The starting design was a 93-residue minibinder that laid two helices against a phage gp6-like head-tail connector protein from Gammaproteobacteria.

Target sequence: MLTLEQIKQHCRLELDDTEEDELLQGYGRAARRMVETRTGRKLVRVELPVDAPPDAVGDYDYLRSLLPATAPENALPVTDDVTLAMKMLVAHWYRNREAVTDATATGSRALPLAFEALVGPYNWISL

Starting design: SYWDNLSPEEQREKTERMREHLSNILEAFEAIVEEVLQMPFSEKENILMYINILDELAKFMRKNARYLSPEQQKKLEELVEKTKEREKEVKAH

Computed backbone of the complex, before any changes:
């Protein structure tokens, strides 16, 4: 799940410019849905313990070890590469908002390649 | 750390997954760079947005540089330099 601060930095917007906050939050929800649909997994934010290693947010295996027992079987802990994939989608939609559609289908030239590269390793069970 | 208790086989599998992952991201990075280089100056804000994306991808790959070959690391740095040159060109225009 993306914060408004993360979204605005990527879209080159000032933090105190709140005119489009609802639109941006909608793109954030859509980006989450795109990752979940593409991977067949449920995104779960993982709280880091105080003694977490320096690059914990980039370590899928570590973050997965921190998932609560109540997490779905197909839970995908939010890693920094998955976060970046969502940021890319939101930024792309924002700049092309006159025709808001599936990011992999609309006007994107390199975005599908980057999105696939960032989230592709996290696919849940095939066949 | 906790994951350092992985068996040698598990560590090799993790390493190979990360090597393939970074290789695919580097390919996508190159594709975005080529697209940015071809965008007209009338697309200045889109160019700068894509450059922000490239900066974050580069940070991710550098943080994980141990999974990149020396040749891939060199390619990443050459592409980053092209990104910086394009940014200067766009901002000066």
């Amino acid at each position: 799940m993306l914060t408004l601060e993360q979204i605005k930095q990527h879209c080159r917007l000032e933090l105190d410019d709140t005119e489009e906050d609802e639109l941006l939050q909608g793109y954030g929800r859509a980006a989450r849905r795109m990752v979940e649909t593409r991977t067949g997994r449920k995104l779960v934010r993982v709280e880091l313990p105080v003694d977490a290693p320096p690059d914990a947010v980039g370590d899928y295996d570590y973050l997965r070890s921190l998932l609560p027992a109540t997490a779905p079987e197909n839970a995908l802990p939010v890693t920094d590469d998955v976060t970046l994939a969502m940021k890319m989608l939101v930024a792309h939609w924002y700049r092309n908002r006159e025709a808001v559609t599936d990011a992999t289908a609309t006007g994107s030239r390199a975005l599908p390649l980057a999105f696939e590269a960032l989230v592709g390793p996290y696919n849940w069970i095939s066949l | 750390s906790y994951w350092d208790n992985l068996s040698p086989e598990e560590q090799r599998e993790k390493t190979e997954r990360m090597r393939e992952h970074l290789s695919n991201i580097l390919e996508a990075f190159e594709a975005i760079v080529e697209e940015v280089l071809q965008m007209p100056f009338s697309e200045k804000e889109n160019i700068l947005m894509y450059i922000n994306i490239l900066d974050e991808l580069a940070k991710f790959m550098r943080k994980n540089a141990r999974y990149l070959s020396p040749e891939q690391q060199k390619k990443l740095e050459e592409l980053v330099e092209k990104t910086k040159e394009r940014e200067k060109e766009v901002k000066a225009h």

The binder's first helix ran along the target's A110, L113, A114, A117 and L118. Its second helix crossed the target's L84, M88 and H92, with charged residues at either end. All structures here were computed, and every gain, loss or tie is a prediction, not a measurement.

## Design 1: E56R

With E56R, predicted binding was unchanged. The binder's E56 had rested against target H10 and L84 and formed a salt bridge with K87. Arginine traded that bridge for hydrogen bonds to H10, but brought its positive charge near target R12. These effects may have cancelled, and E56 stayed.

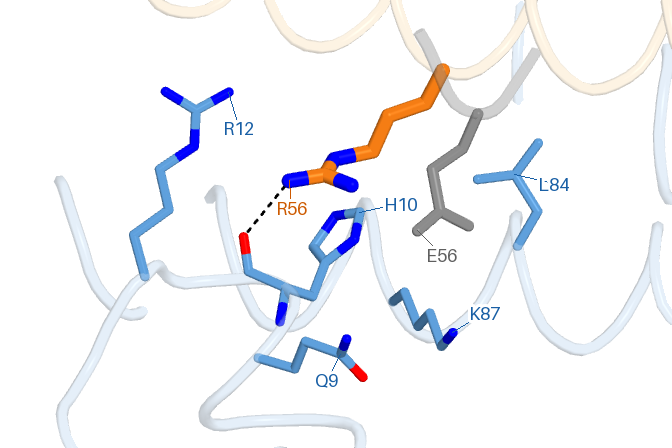
E56R beside target H10, R12, L84 and K87, with the old side chain gray, the new one orange and target residues blue. Each close-up shows one of several predicted models, with close polar atoms joined by dashes; the text follows the consensus of the predictions, so the two can differ.

## Design 2: A31I

A31I was predicted to bind worse and was dropped. Alanine in the first helix had only grazed target A110 and L113. Isoleucine reached both, but the binder's A28 lost contact with L113, suggesting that the added bulk displaced existing packing.

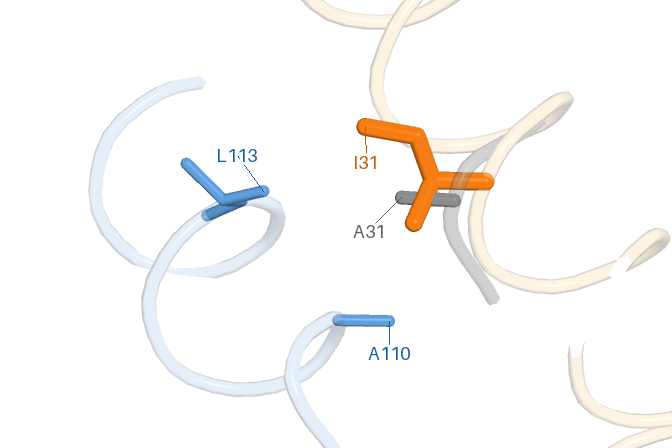
A31I with target A110 and L113.

## Design 3: E35R

Computed binding went down with E35R. The binder's glutamate had lain against target R109 and A110, hydrogen bonding to the A110 backbone. Arginine, which cannot accept a hydrogen bond from a backbone NH, found no lasting partner. E35 stayed.

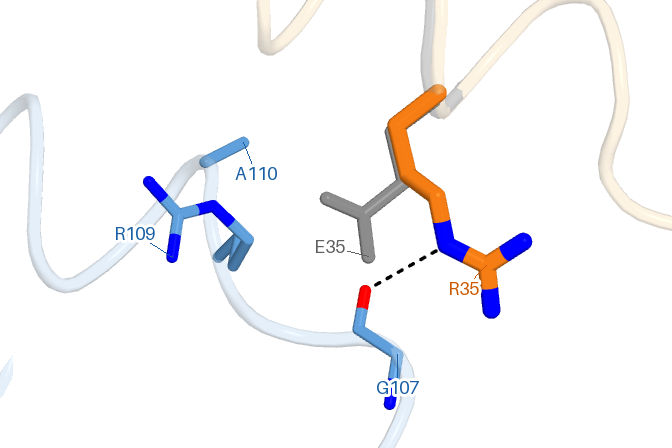
E35R near target G107, R109 and A110.

## Design 4: N24F

N24F scored below the starting design and was set aside. Asparagine and phenylalanine both touched only A117 on the target, so the large ring found no new partner. The contacts did not explain the decline.

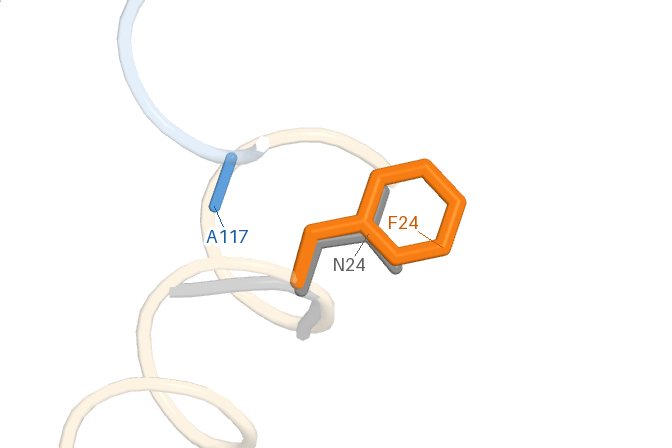
N24F next to target A117.

## Design 5: N24I

At the same position, N24I was predicted to bind far worse. Isoleucine still touched target A117, but the binder's nearby H21 lost its hold on L118 and the A117 backbone, while gaining contact with Y122. That shift may have contributed. Neither hydrophobic replacement suited this site, and N24 remained.

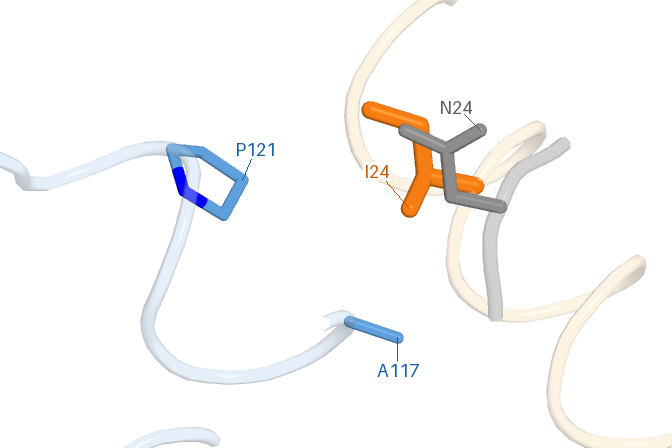
N24I with target A117 and P121.

## Design 6: I32M

Predicted binding improved with I32M, which became the working design. Both side chains sat against target A110, so the contacts offered no clear explanation. Methionine is unbranched and more flexible, and may have fitted this surface more comfortably.

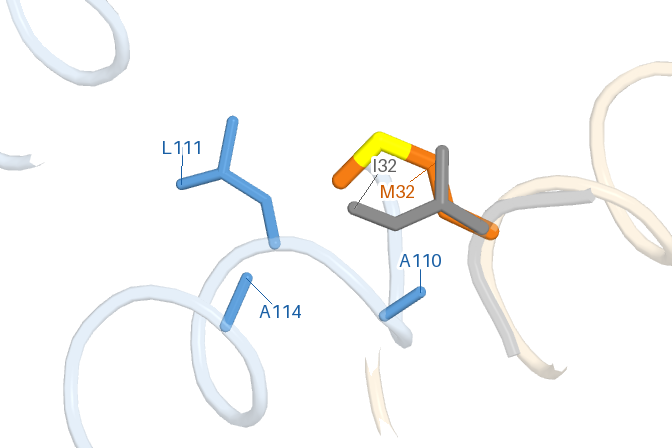
I32M among target A110, L111 and A114.

## Design 7: E35I

E35I sent computed binding sharply down and was discarded. In the working design, the binder's E35 hydrogen bonded to target S108 and to the backbone of R109 and A110, where a target helix begins. Isoleucine touched T106, R109 and A110 but could make none of those bonds, which probably mattered more than the packing.

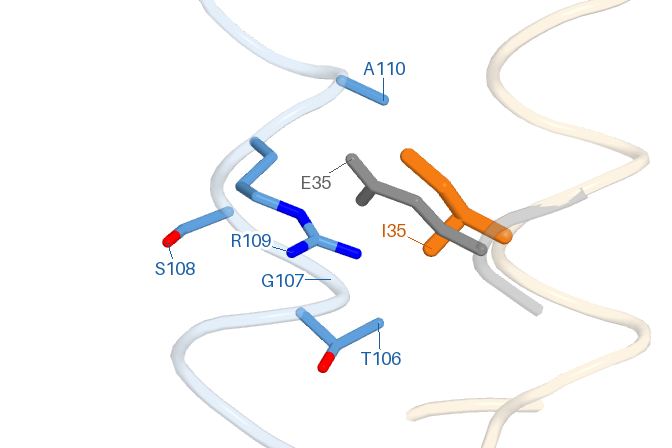
E35I alongside target residues T106 through A110.

## Design 8: Y50F

Y50F scored level with the working design and was not kept. Removing the hydroxyl cost this second-helix residue its hydrogen bond to target H92, while the ring settled against S108 and L111. The bond appeared dispensable, or the new packing made up for it.

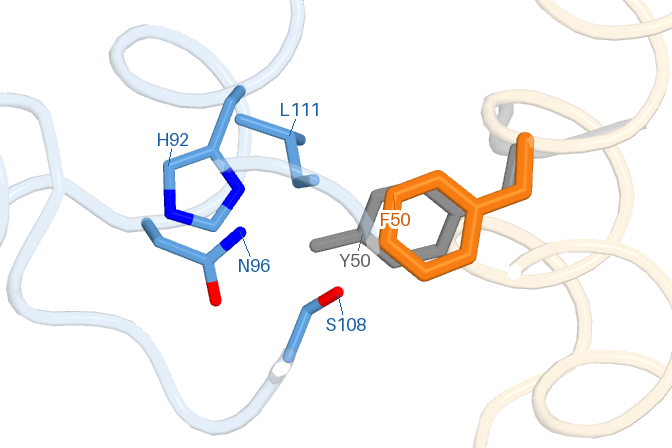
Y50F with target H92, N96, S108 and L111.

## Design 9: H21G

The H21G design was predicted to bind much worse. The binder's histidine had hydrogen bonded to target D81 and the A117 backbone, with its ring against L118 and P121. Glycine gave up all of this, and also tends to destabilize helices. H21 was retained.

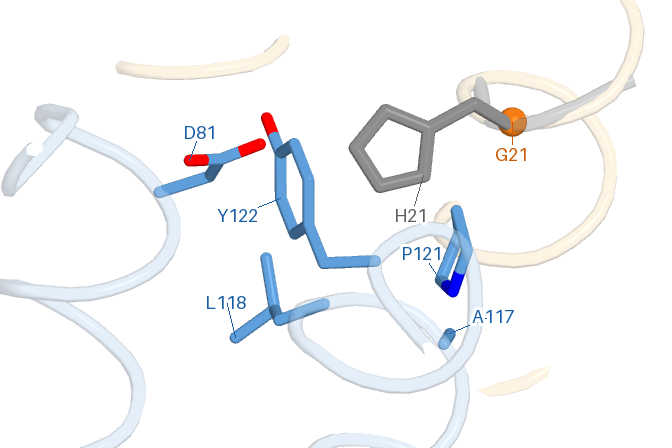
H21G amid target D81, A117, L118, P121 and Y122.

## Design 10: M49D

M49D left predicted binding about where it was. The binder's methionine had leaned on target A91 and R95. Aspartate lost A91 but formed salt bridges with R12 and R95, apparently an even trade of nonpolar contact for charge pairing. The working design kept M49.

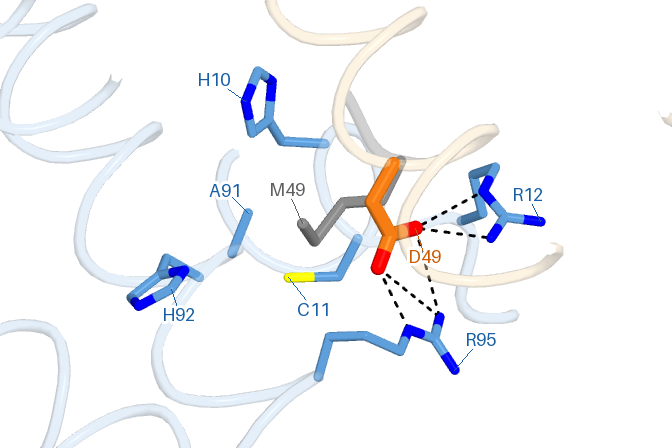
M49D near target R12, A91, H92 and R95.

## Design 11: F60R

Predicted binding was reduced by F60R, so F60 stayed. The ring had lain against target D80 and D81, and arginine formed salt bridges with both. However, the binder's K63 lost its bridge to D80, pairing with D55 instead, and I25 lost contact with target A117. The new charge pairs may not have repaid these rearrangements and the cost of shedding water.

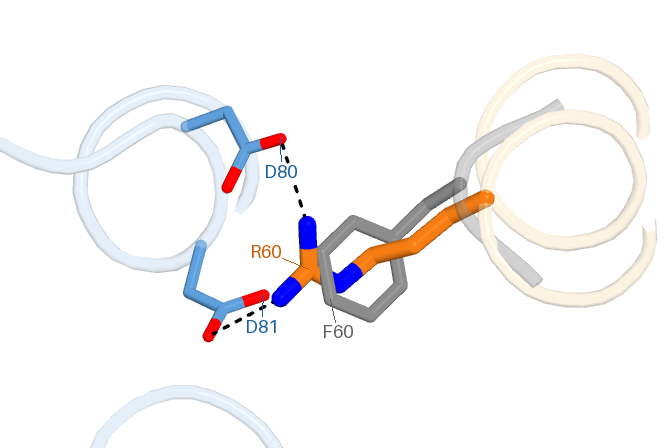
F60R facing target D80 and D81.

## Design 12: R17S

R17S made no appreciable difference to computed binding and was not carried forward. Serine lost the salt bridge between the binder's R17 and target D61, and put nothing in its place. That pair seemed to contribute little, as is common for salt bridges exposed to water.

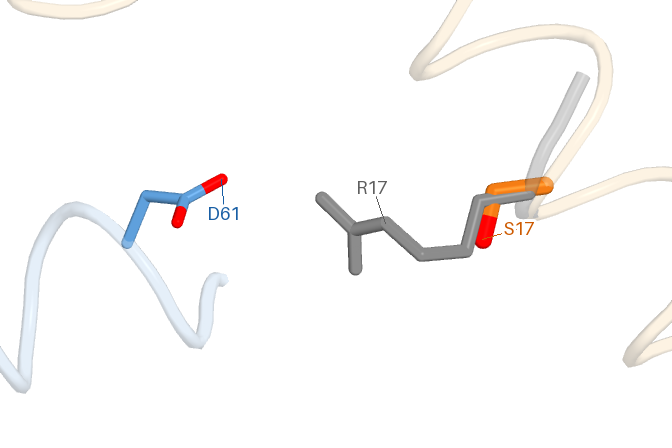
R17S with target D61.

## Design 13: E45D

E45D scored about the same as the working design. The binder's E45 had bridged to target R12 and R95, whereas aspartate, one carbon shorter, held neither. These bridges also looked expendable, though E45 was left in place.

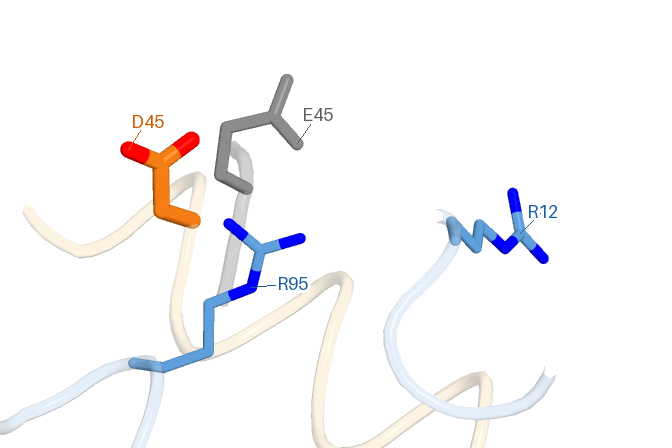
E45D near target R12 and R95.

## Design 14: E35H

With E35H, the design was predicted to bind worse, and the mutation was dropped. Histidine hydrogen bonded to the backbone of target G107, abandoning glutamate's bonds to S108, R109 and A110. All three replacements at this binder position had lost bonds to the start of the target helix, suggesting that a carboxylate suited its exposed NH groups.

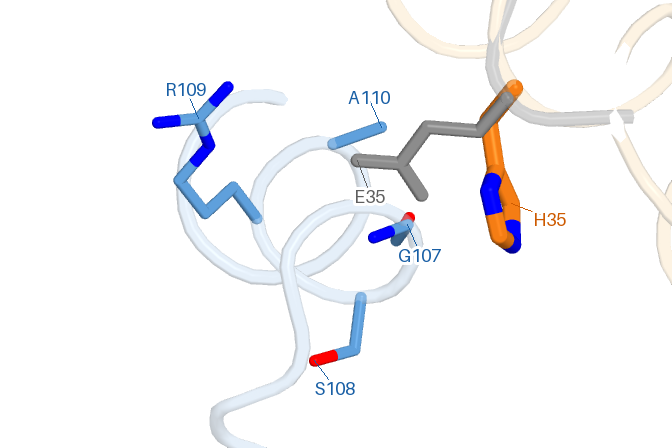
E35H beside target G107, S108, R109 and A110.

## Design 15: H21N

Computed binding fell steeply with H21N, and H21 again stayed. Asparagine touched target P121 but lost L118 and the hydrogen bonds to D81 and A117. As with glycine, the likely problem was losing a ring that could both fill the site and reach its polar partners.

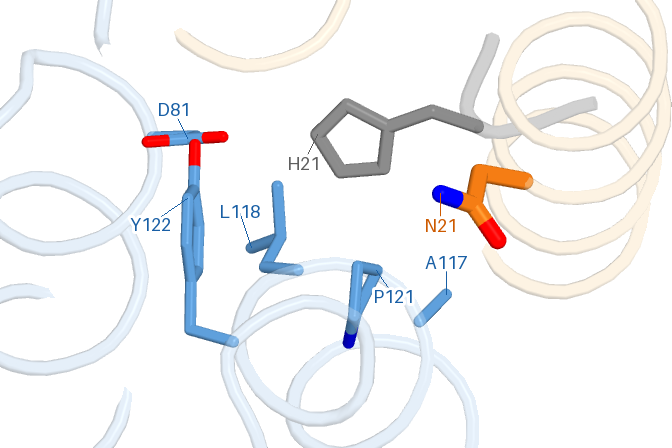
H21N with target D81, A117, L118 and P121.

## Design 16: I25E

I25E scored far below the working design and was discarded. The binder's isoleucine had nestled against target A117 and L118. With glutamate, the complex could not be modelled reliably, so its contacts were unknown. A negative charge was plausibly unwelcome on this hydrophobic patch near target D81.

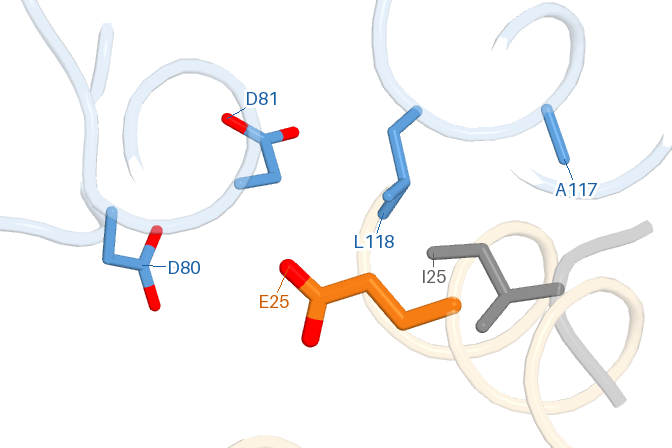
I25E near target D80, D81, A117 and L118.

## Design 17: E45Q

Predicted binding held steady with E45Q, which was not adopted. Neutral glutamine gave up the salt bridges to target R12 and R95 and only brushed R95. Together with E45D, this suggested that the binder depended little on charge pairing here.

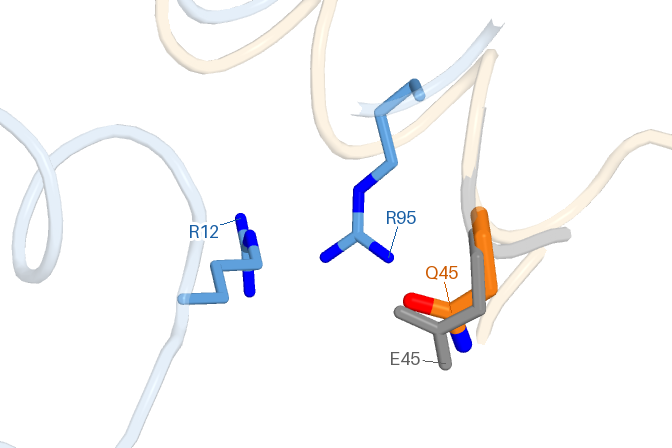
E45Q with target R12 and R95.

## Design 18: I53N

I53N was predicted to bind better and became the working design. Isoleucine in the second helix had touched target M88. Asparagine kept that contact and added a hydrogen bond to target H10. Elsewhere, the binder's M32 reached M88 and its N46 bonded to N96, while E45 and L48 let go of R12. The gain may have come from the new bond to H10, the accompanying shifts, or both.

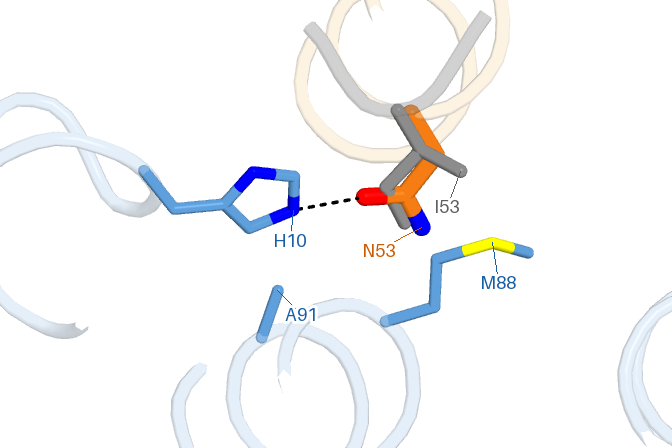
I53N among target H10, M88 and A91.

## What the target wants

The best design overall carried I32M and I53N, and was predicted to bind far better than the start, with a confidently modelled interface.

Final design: SYWDNLSPEEQREKTERMREHLSNILEAFEAMVEEVLQMPFSEKENILMYINNLDELAKFMRKNARYLSPEQQKKLEELVEKTKEREKEVKAH

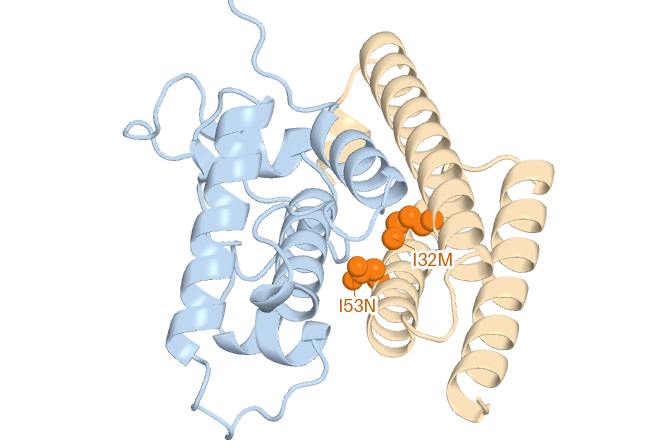
The final complex, with the target pale blue, the binder pale orange and the mutated side chains M32 and N53 as orange spheres.

On the binder's first helix, the predictions favored histidine at 21 between target D81 and the A117 backbone, a hydrophobic residue at 25 against A117 and L118, methionine at 32 by A110, and glutamate at 35 to bond with the target's S108–A110 stretch. On the second helix, they favored asparagine at 53 beside target H10 and M88, and phenylalanine over arginine at 60. Binder positions 17, 45, 49, 50 and 56 tolerated the mutations tried.

The predictions argued against shrinking the binder's H21, putting an acid at 25, replacing E35, or adding hydrophobic bulk at 24 or 31. Extra salt bridges brought no computed gain, and this target seemed to reward close fit and well-placed hydrogen bonds more than charge pairing.